Engineer: The target is a YgaB-like protein from Bacillaceae, and the binder is a minibinder of 64 residues.

Target sequence: MDKFNELVSTQMQTMEKLLYLQSELERCQEIEKQLDALKQSAELEDLRMEIDRKKLDLKEIHQMFEKQTEEVIHTYQQLAVSYR

Starting binder sequence: MSKKMRKEARKLIKEIRKAQDEDDEDGIKYIFALWVRAWPIVVPLLGLEEDNPSLKKQLISLVS

Predicted structure:
């Protein structure tokens, strides 16, 4: 009981981080388009580095979410055998 | 990507957390049922289906 609820709760926290990062990346990319149109190259360089960093963070969180998903499924399968 | 899909995912997180507050033995089955229904929303957001067919197979077996 406690282990399953803990795993689901951890996965929900990871999903919230994922949703937040996706939203942040979208905002940065929108600002990038605006700066590109205004030809403000000094600020573009810093923003593009930040975008690249956020893309890497997002990839890591995707991998974490996949691993946590397998743990939730595995734990539920163990419980389902017990209840039968 | 979609703002609509992210909003749906947040609603689902709230439902799962609410179900956890009603925790009893039958609650685990309910929480998992909600979680399984979330997959059509979560998979496209994360791109999981492209890189992890094993997860899709595991989910199908649990629903049956």
């Amino acid at each position: 009981m406690d282990k399953f609820n803990e795993l689901v709760s951890t996965q929900m926290q990871t999903m919230e981080k994922l949703l937040y990062l996706q939203s942040e990346l979208e905002r940065c990319q929108e600002i990038e388009k605006q700066l590109d149109a205004l030809k403000q190259s000094a600020e573009l360089e810093d923003l593009r580095m930040e975008i690249d960093r956020k893309k890497l963070d997002l990839k890591e969180i995707h991998q974490m979410f996949e691993k946590q998903t397998e743990e939730v499924i595995h734990t539920y399968q163990q419980l389902a055998v017990s209840y039968r | 990507m979609s703002k609509k899909m992210r909003k749906e995912a947040r609603k689902l997180i709230k439902e799962i957390r609410k179900a956890q507050d009603e925790d009893d033995e039958d609650g685990i089955k309910y929480i998992f049922a909600l979680w399984v229904r979330a997959w059509p929303i979560v998979v496209p957001l994360l791109g999981l289906e492209e890189d992890n067919p094993s997860l899709k197979k595991q989910l199908i077996s649990l629903v049956s």

What does the site look like?

Analyst: It is a helical surface where the target's nonpolar and aromatic residues, including F4, M12, L19, I73 and Y76, lie alongside the acidic E16, E26, E66 and E70. The binder meets it with three helices. All structures and binding effects discussed here are computed, and none is measured.

Engineer: The starting binder is our initial working design. The first variant changes D to E at position 23, a loop residue that touches target M1 and hydrogen bonds to target N5. What happens?

Analyst: It is predicted to bind about as well, and the edit is not kept. E23 has no lasting contact with the target, so the aspartate's contacts probably contribute little.

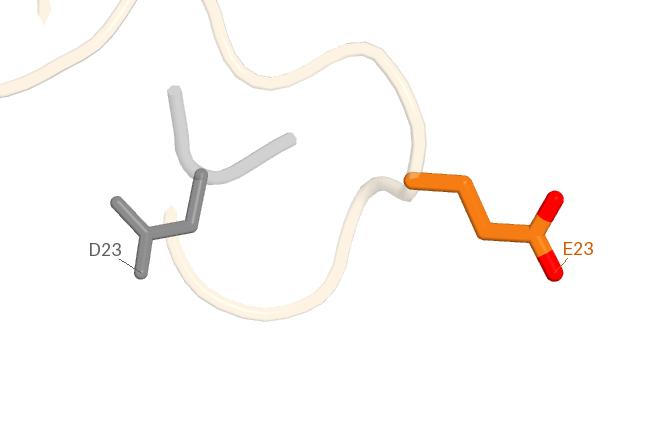
D to E at position 23, with the old binder overlaid on the new pose, the old side chain gray and the new orange; target residues, blue in other close-ups, are too distant to draw. These views use one predicted model apiece and draw its polar contacts as dashes; the text goes by what most predictions agree on, which may be fewer bonds.

Engineer: The next variant combines M to I at position 1, I to V at 28, F to Y at 32 and L to F at 59. On the target, position 1 grazes E26, 28 meets M1, F4, Y76 and L79, 32 meets F4 and Y76, and 59 meets I73.

Analyst: Together they are predicted to be harmless, and none is carried forward. Binder Y32 adds hydrogen bonds to the backbone of target V72 and I73, and I1 reaches target Q22, but V28 and F59 in the binder lose contact. Gains and losses may cancel.

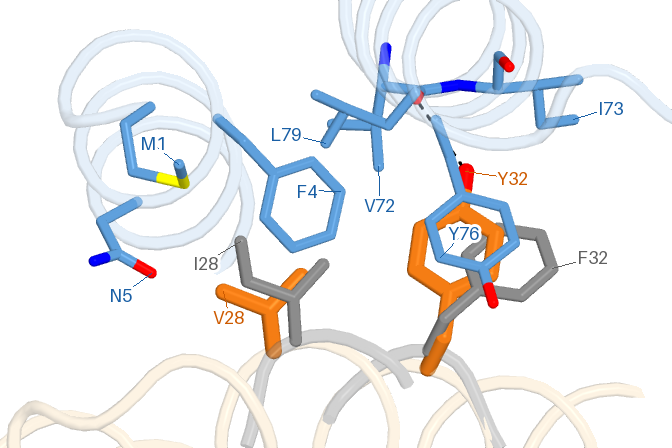
I to V at position 28 and F to Y at 32, with target F4, V72, I73 and Y76.

Engineer: What about E to D at position 25, in helix 2? The glutamate only brushes target Y83.

Analyst: Predicted binding is much the same, so the glutamate stays. The shorter aspartate loses a contact that was probably too faint to matter.

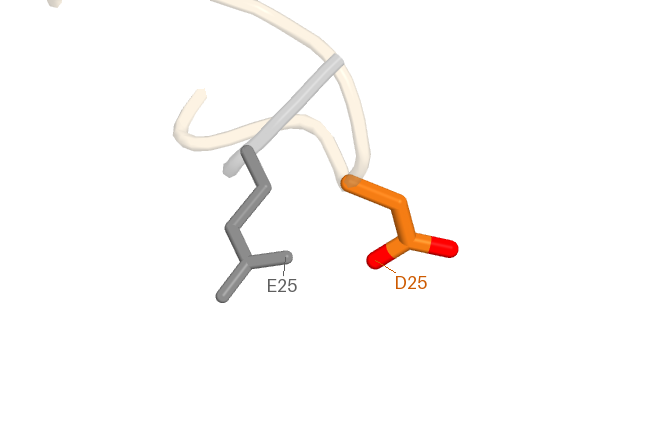
E to D at position 25, with the old binder overlaid on the new pose and no target residue near enough to draw.

Engineer: And K to R at position 29, where the lysine grazes target Y76?

Analyst: That is predicted to be harmless and is not adopted. Arginine only skims target Y76 and Y83, which suggests a peripheral position.

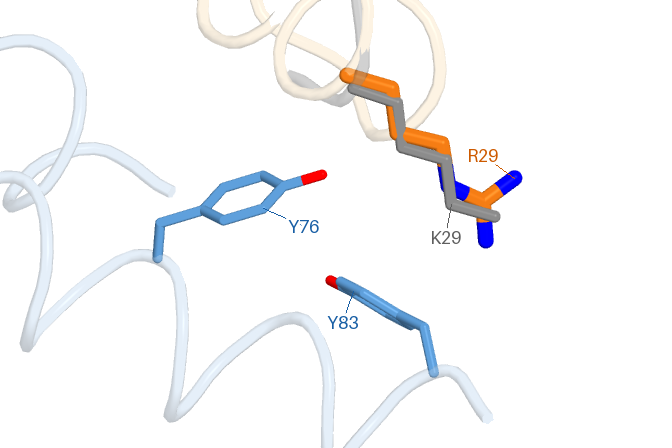
K to R at position 29, with target Y76 and Y83.

Engineer: In helix 1, take S to R at position 2. The serine makes no consistent target contact.

Analyst: This variant is predicted to bind better and becomes the working design. The arginine reaches target E26, so a long, positive side chain plausibly suits this acidic end of the site.

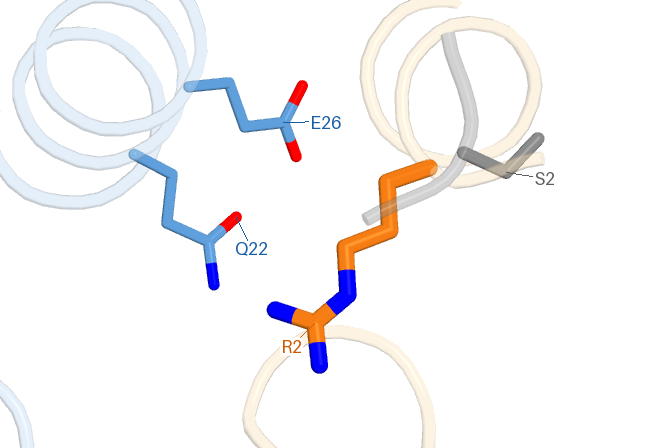
S to R at position 2, with target Q22 and E26.

Engineer: How does I to K at position 28 fare? This helix 2 isoleucine rests against target M1, F4, Y76 and L79.

Analyst: It is predicted to bind about equally, and isoleucine stays. Lysine still lies against target F4 and Y76 and forms a salt bridge with target D2, which may offset the lost nonpolar contact.

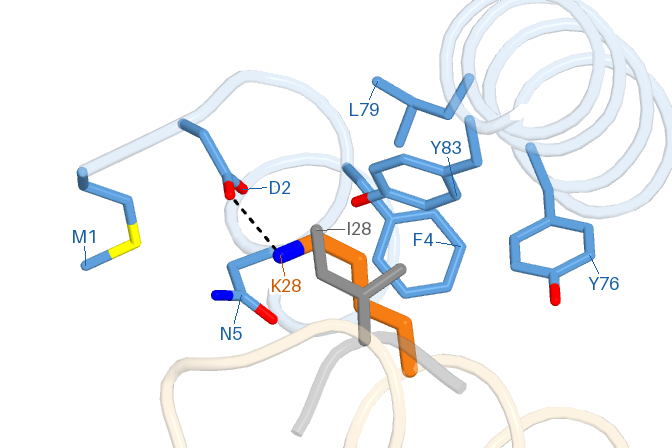
I to K at position 28, with target M1, D2, F4, Y76 and L79.

Engineer: Further along helix 2 is W to Y at position 35. The tryptophan hydrogen bonds to target Q11 and also contacts target T69, V72 and I73.

Analyst: The edit is predicted to be helpful and joins the working design. Tyrosine keeps the bond to target Q11 and meets target M12 in place of the other residues. Binder E25 gains a hydrogen bond to target Y76, though some packing is lost elsewhere. The smaller ring may let the helices settle differently while preserving the polar contact.

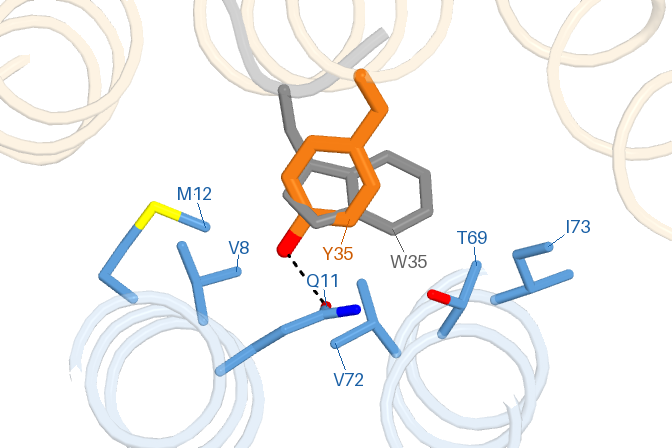
W to Y at position 35, with target Q11, M12, T69, V72 and I73.

Engineer: What does L to Y at position 55 do? That leucine, in helix 3, sits against target E66, T69 and E70.

Analyst: The variant is predicted to bind worse, so leucine remains. Tyrosine hydrogen bonds to target E70 and touches I73, but leaves target E66 and T69. Its rigid ring probably fits poorly where leucine sat, and the new bond does not appear to compensate.

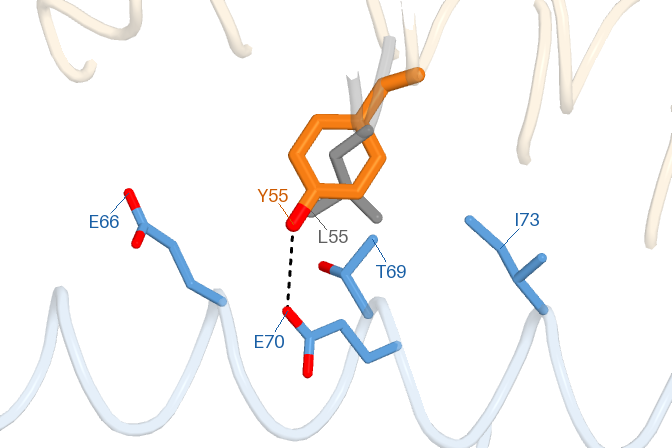
L to Y at position 55, with target E66, T69, E70 and I73.

Engineer: One turn along is L to N at position 59, where leucine contacts target T69 and I73.

Analyst: This is predicted to be harmful and is dropped. Asparagine holds no stable target contact, probably being too polar to replace leucine against the target's methyl groups.

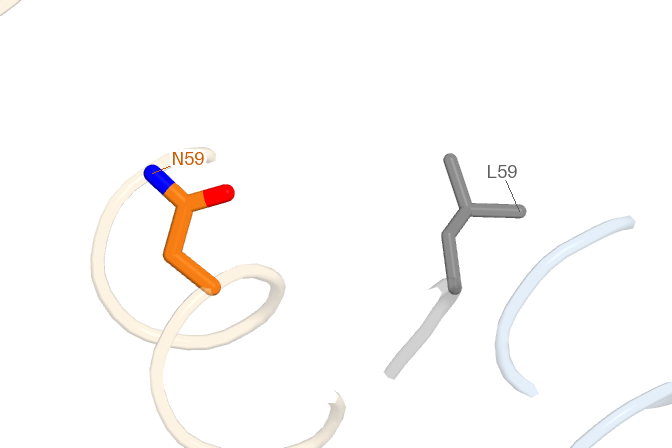
L to N at position 59, with the old binder overlaid on the new pose and no target residue near enough to draw.

Engineer: Back in helix 1, what about I to V at position 16, which touches target M12?

Analyst: It is predicted to be harmless, and the working design is unchanged. Valine still reaches target M12, so the extra carbon seems dispensable.

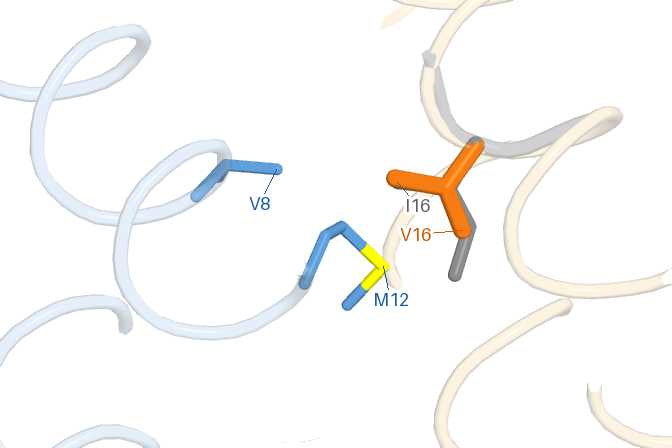
I to V at position 16, with target V8 and M12.

Engineer: Now L to F at position 59 comes on its own, replacing the leucine beside target T69 and I73.

Analyst: It is predicted to bind worse and is set aside. Phenylalanine also fails to hold a contact, which suggests that shape matters here as well as hydrophobicity. The earlier combination containing this edit showed no predicted loss, but its other edits or different background may have masked one.

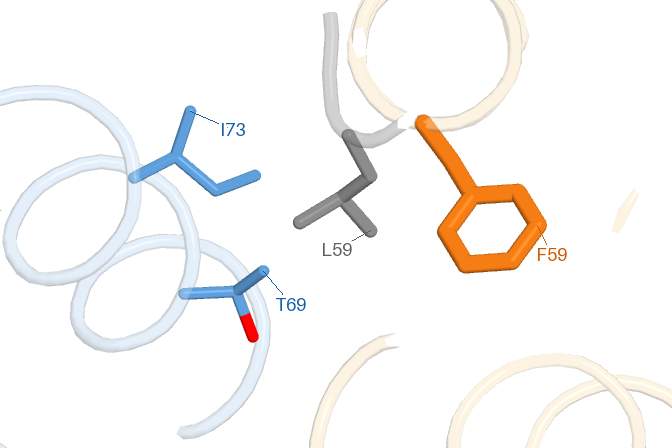
L to F at position 59, with target T69 and I73.

Engineer: And L to G at position 55, where leucine meets target E66, T69 and E70?

Analyst: That edit is predicted to be harmful, and leucine stays. Glycine merely grazes target I73. The missing side chain is the likely cause, and glycine's flexibility may also weaken the helix.

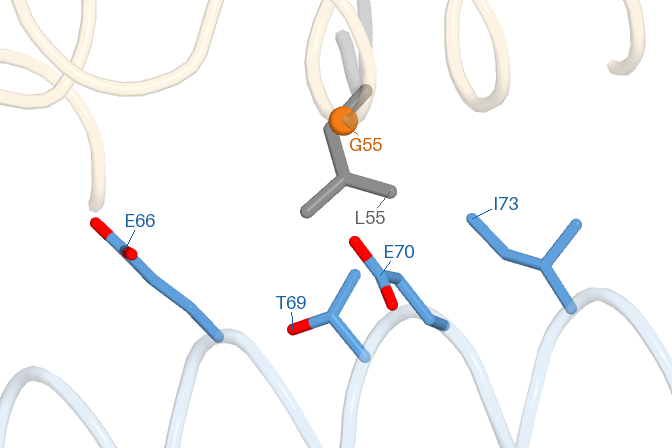
L to G at position 55, with target E66, T69, E70 and I73.

Engineer: With those same leucine contacts, what comes of L to M at position 55?

Analyst: This variant is predicted to bind about as well and is not kept. Methionine retains target T69 and E70. A flexible nonpolar chain of similar size can apparently fill the space in a way that tyrosine and glycine cannot.

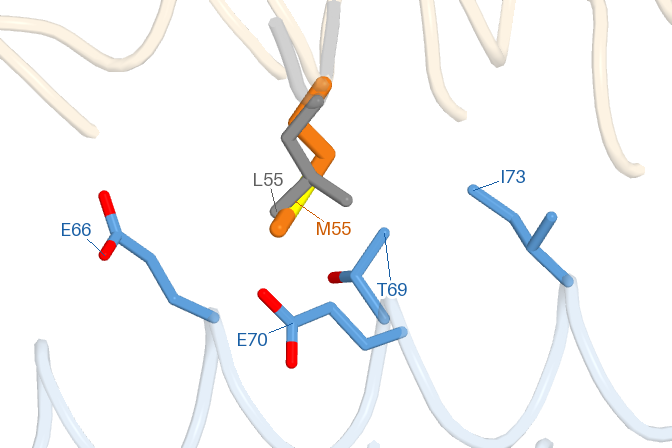
L to M at position 55, with target E66, T69, E70 and I73.

Engineer: In helix 2, consider F to M at position 32. The ring currently contacts target F4, V72, I73 and Y76.

Analyst: The edit is predicted to be harmless, and phenylalanine remains. Methionine reaches the same residues, so this patch seems to need nonpolar bulk more than an aromatic ring.

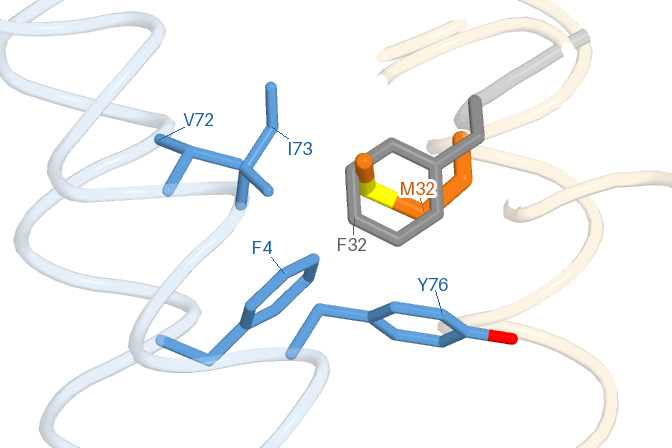
F to M at position 32, with target F4, V72, I73 and Y76.

Engineer: What about R to A at position 6? This helix 1 arginine lies along target L19 and S23 and forms a salt bridge with target E26.

Analyst: The variant is predicted to bind worse and is discarded. Alanine only just reaches target L19. Binder R2 takes over the salt bridge to target E26, which suggests that position 6 supplies useful packing as well as charge.

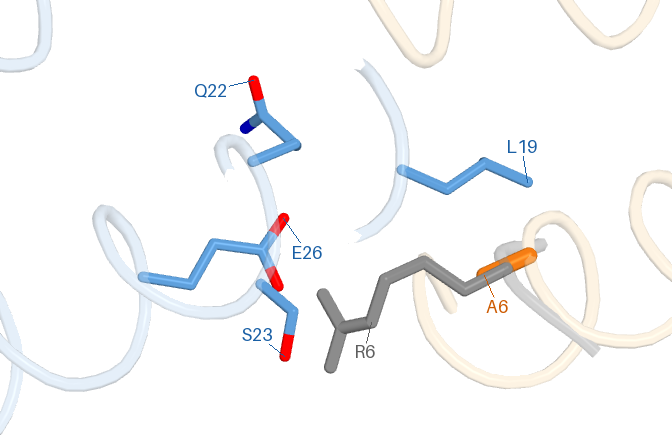
R to A at position 6, with target L19, Q22, S23 and E26.

Engineer: I to K at position 28 comes up again, now with Y35 in the binder. Here the isoleucine touches target M1, F4 and Y76.

Analyst: This time it is predicted to be helpful, and it enters the working design. Lysine runs along target F4, Y76 and L79 and hydrogen bonds to target Y83. Its carbon chain probably serves as a nonpolar surface while its tip finds a polar partner. Only position 35 differs from the earlier attempt, so the benefit appears to depend on that residue.

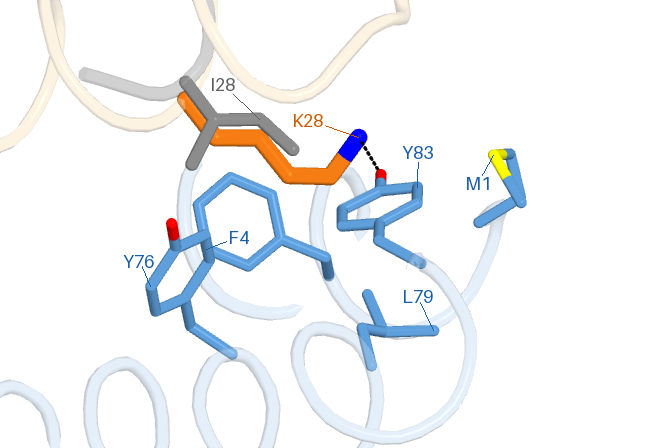
I to K at position 28, with target F4, Y76, L79 and Y83.

Engineer: Another variant combines D to S at position 23, P to Q at 44, E to T at 49 and D to P at 51. Position 44 is in helix 2 and the rest are in loops. Binder D23 brushes target N5, and the others have no persistent contact.

Analyst: It is predicted to bind better, and all four edits are carried forward. Of the new residues, only P51 contacts the target, at H62. Binder Q20 and N52 gain hydrogen bonds to target N5 and E66, respectively. Removing acidic side chains may ease repulsion from the target's glutamates, and proline may steady the loop, but no single edit can be credited.

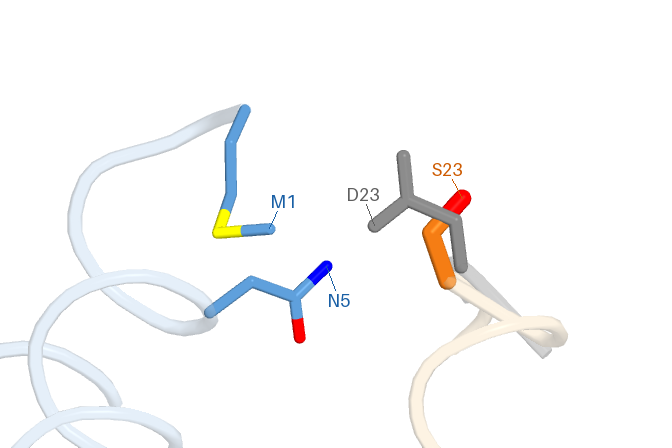
D to S at position 23, with target M1 and N5.

Engineer: Then take R to A at position 6, I to T at 16, P to E at 51 and L to K at 55. On the target, position 6 engages L19, Q22, S23 and E26, 16 touches M12, 51 touches H62, and 55 meets E66, T69 and E70.

Analyst: This variant is predicted to bind far worse, and the working design stands. Binder A6 loses contact, and E51 brings a negative charge near target E66. T16 still touches target M12, while K55 lies against target T69 and I73. The alanine was already predicted to be harmful alone, and repulsion may add to the cost, but the shares cannot be separated.

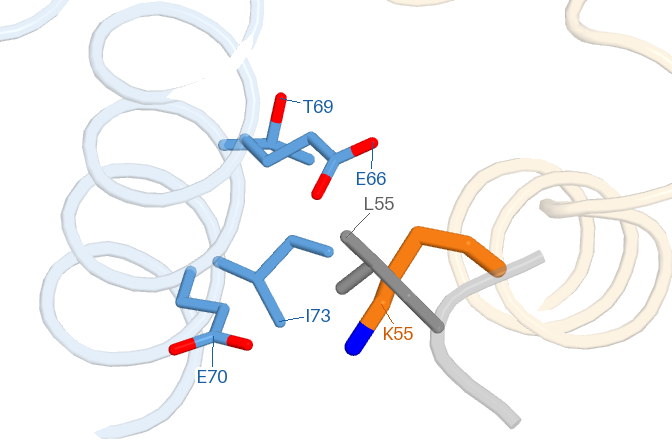
L to K at position 55, with target E66, T69, E70 and I73.

Engineer: Which design is best overall?

Analyst: The working design carrying R2, S23, K28, Y35, Q44, T49 and P51. It is predicted to bind far better than the start, and its interface is modelled with confidence.

Final binder sequence: MRKKMRKEARKLIKEIRKAQDESDEDGKKYIFALYVRAWPIVVQLLGLTEPNPSLKKQLISLVS

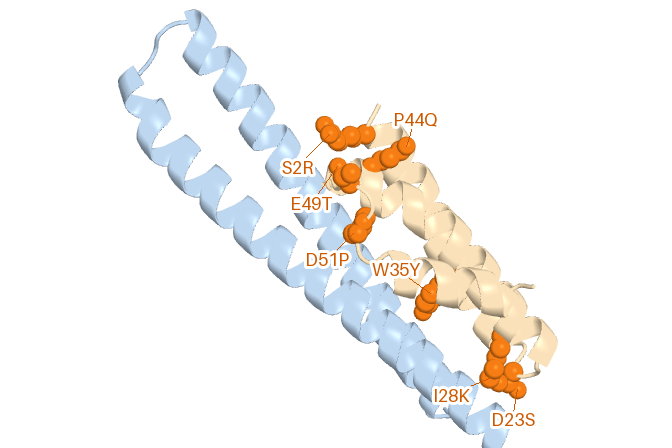
The whole final complex, with the target pale blue, the binder pale orange and side chains that differ from the start as orange spheres.

Engineer: So what does this target want from a binder?

Analyst: In helix 1, the predictions favor arginine at position 6, spanning target L19 to E26. Arginine at 2 is also favored, although it has no lasting contact in the final model. Binder I13 and I16 cover target M12, with valine tolerated at 16.

In helix 2, they favor tyrosine over tryptophan at 35, bonded to target Q11, and a large nonpolar side chain at 32. With that tyrosine present, lysine is preferred at 28, beside target F4 and Y76.

In helix 3, they favor leucines at 55 and 59 against the surface around target T69, with methionine acceptable at 55. They argue against glycine or tyrosine at 55, asparagine or phenylalanine at 59, and alanine at 6. More tentatively, since the evidence comes from combined edits, they favor keeping negative charge out of the loop near target E66.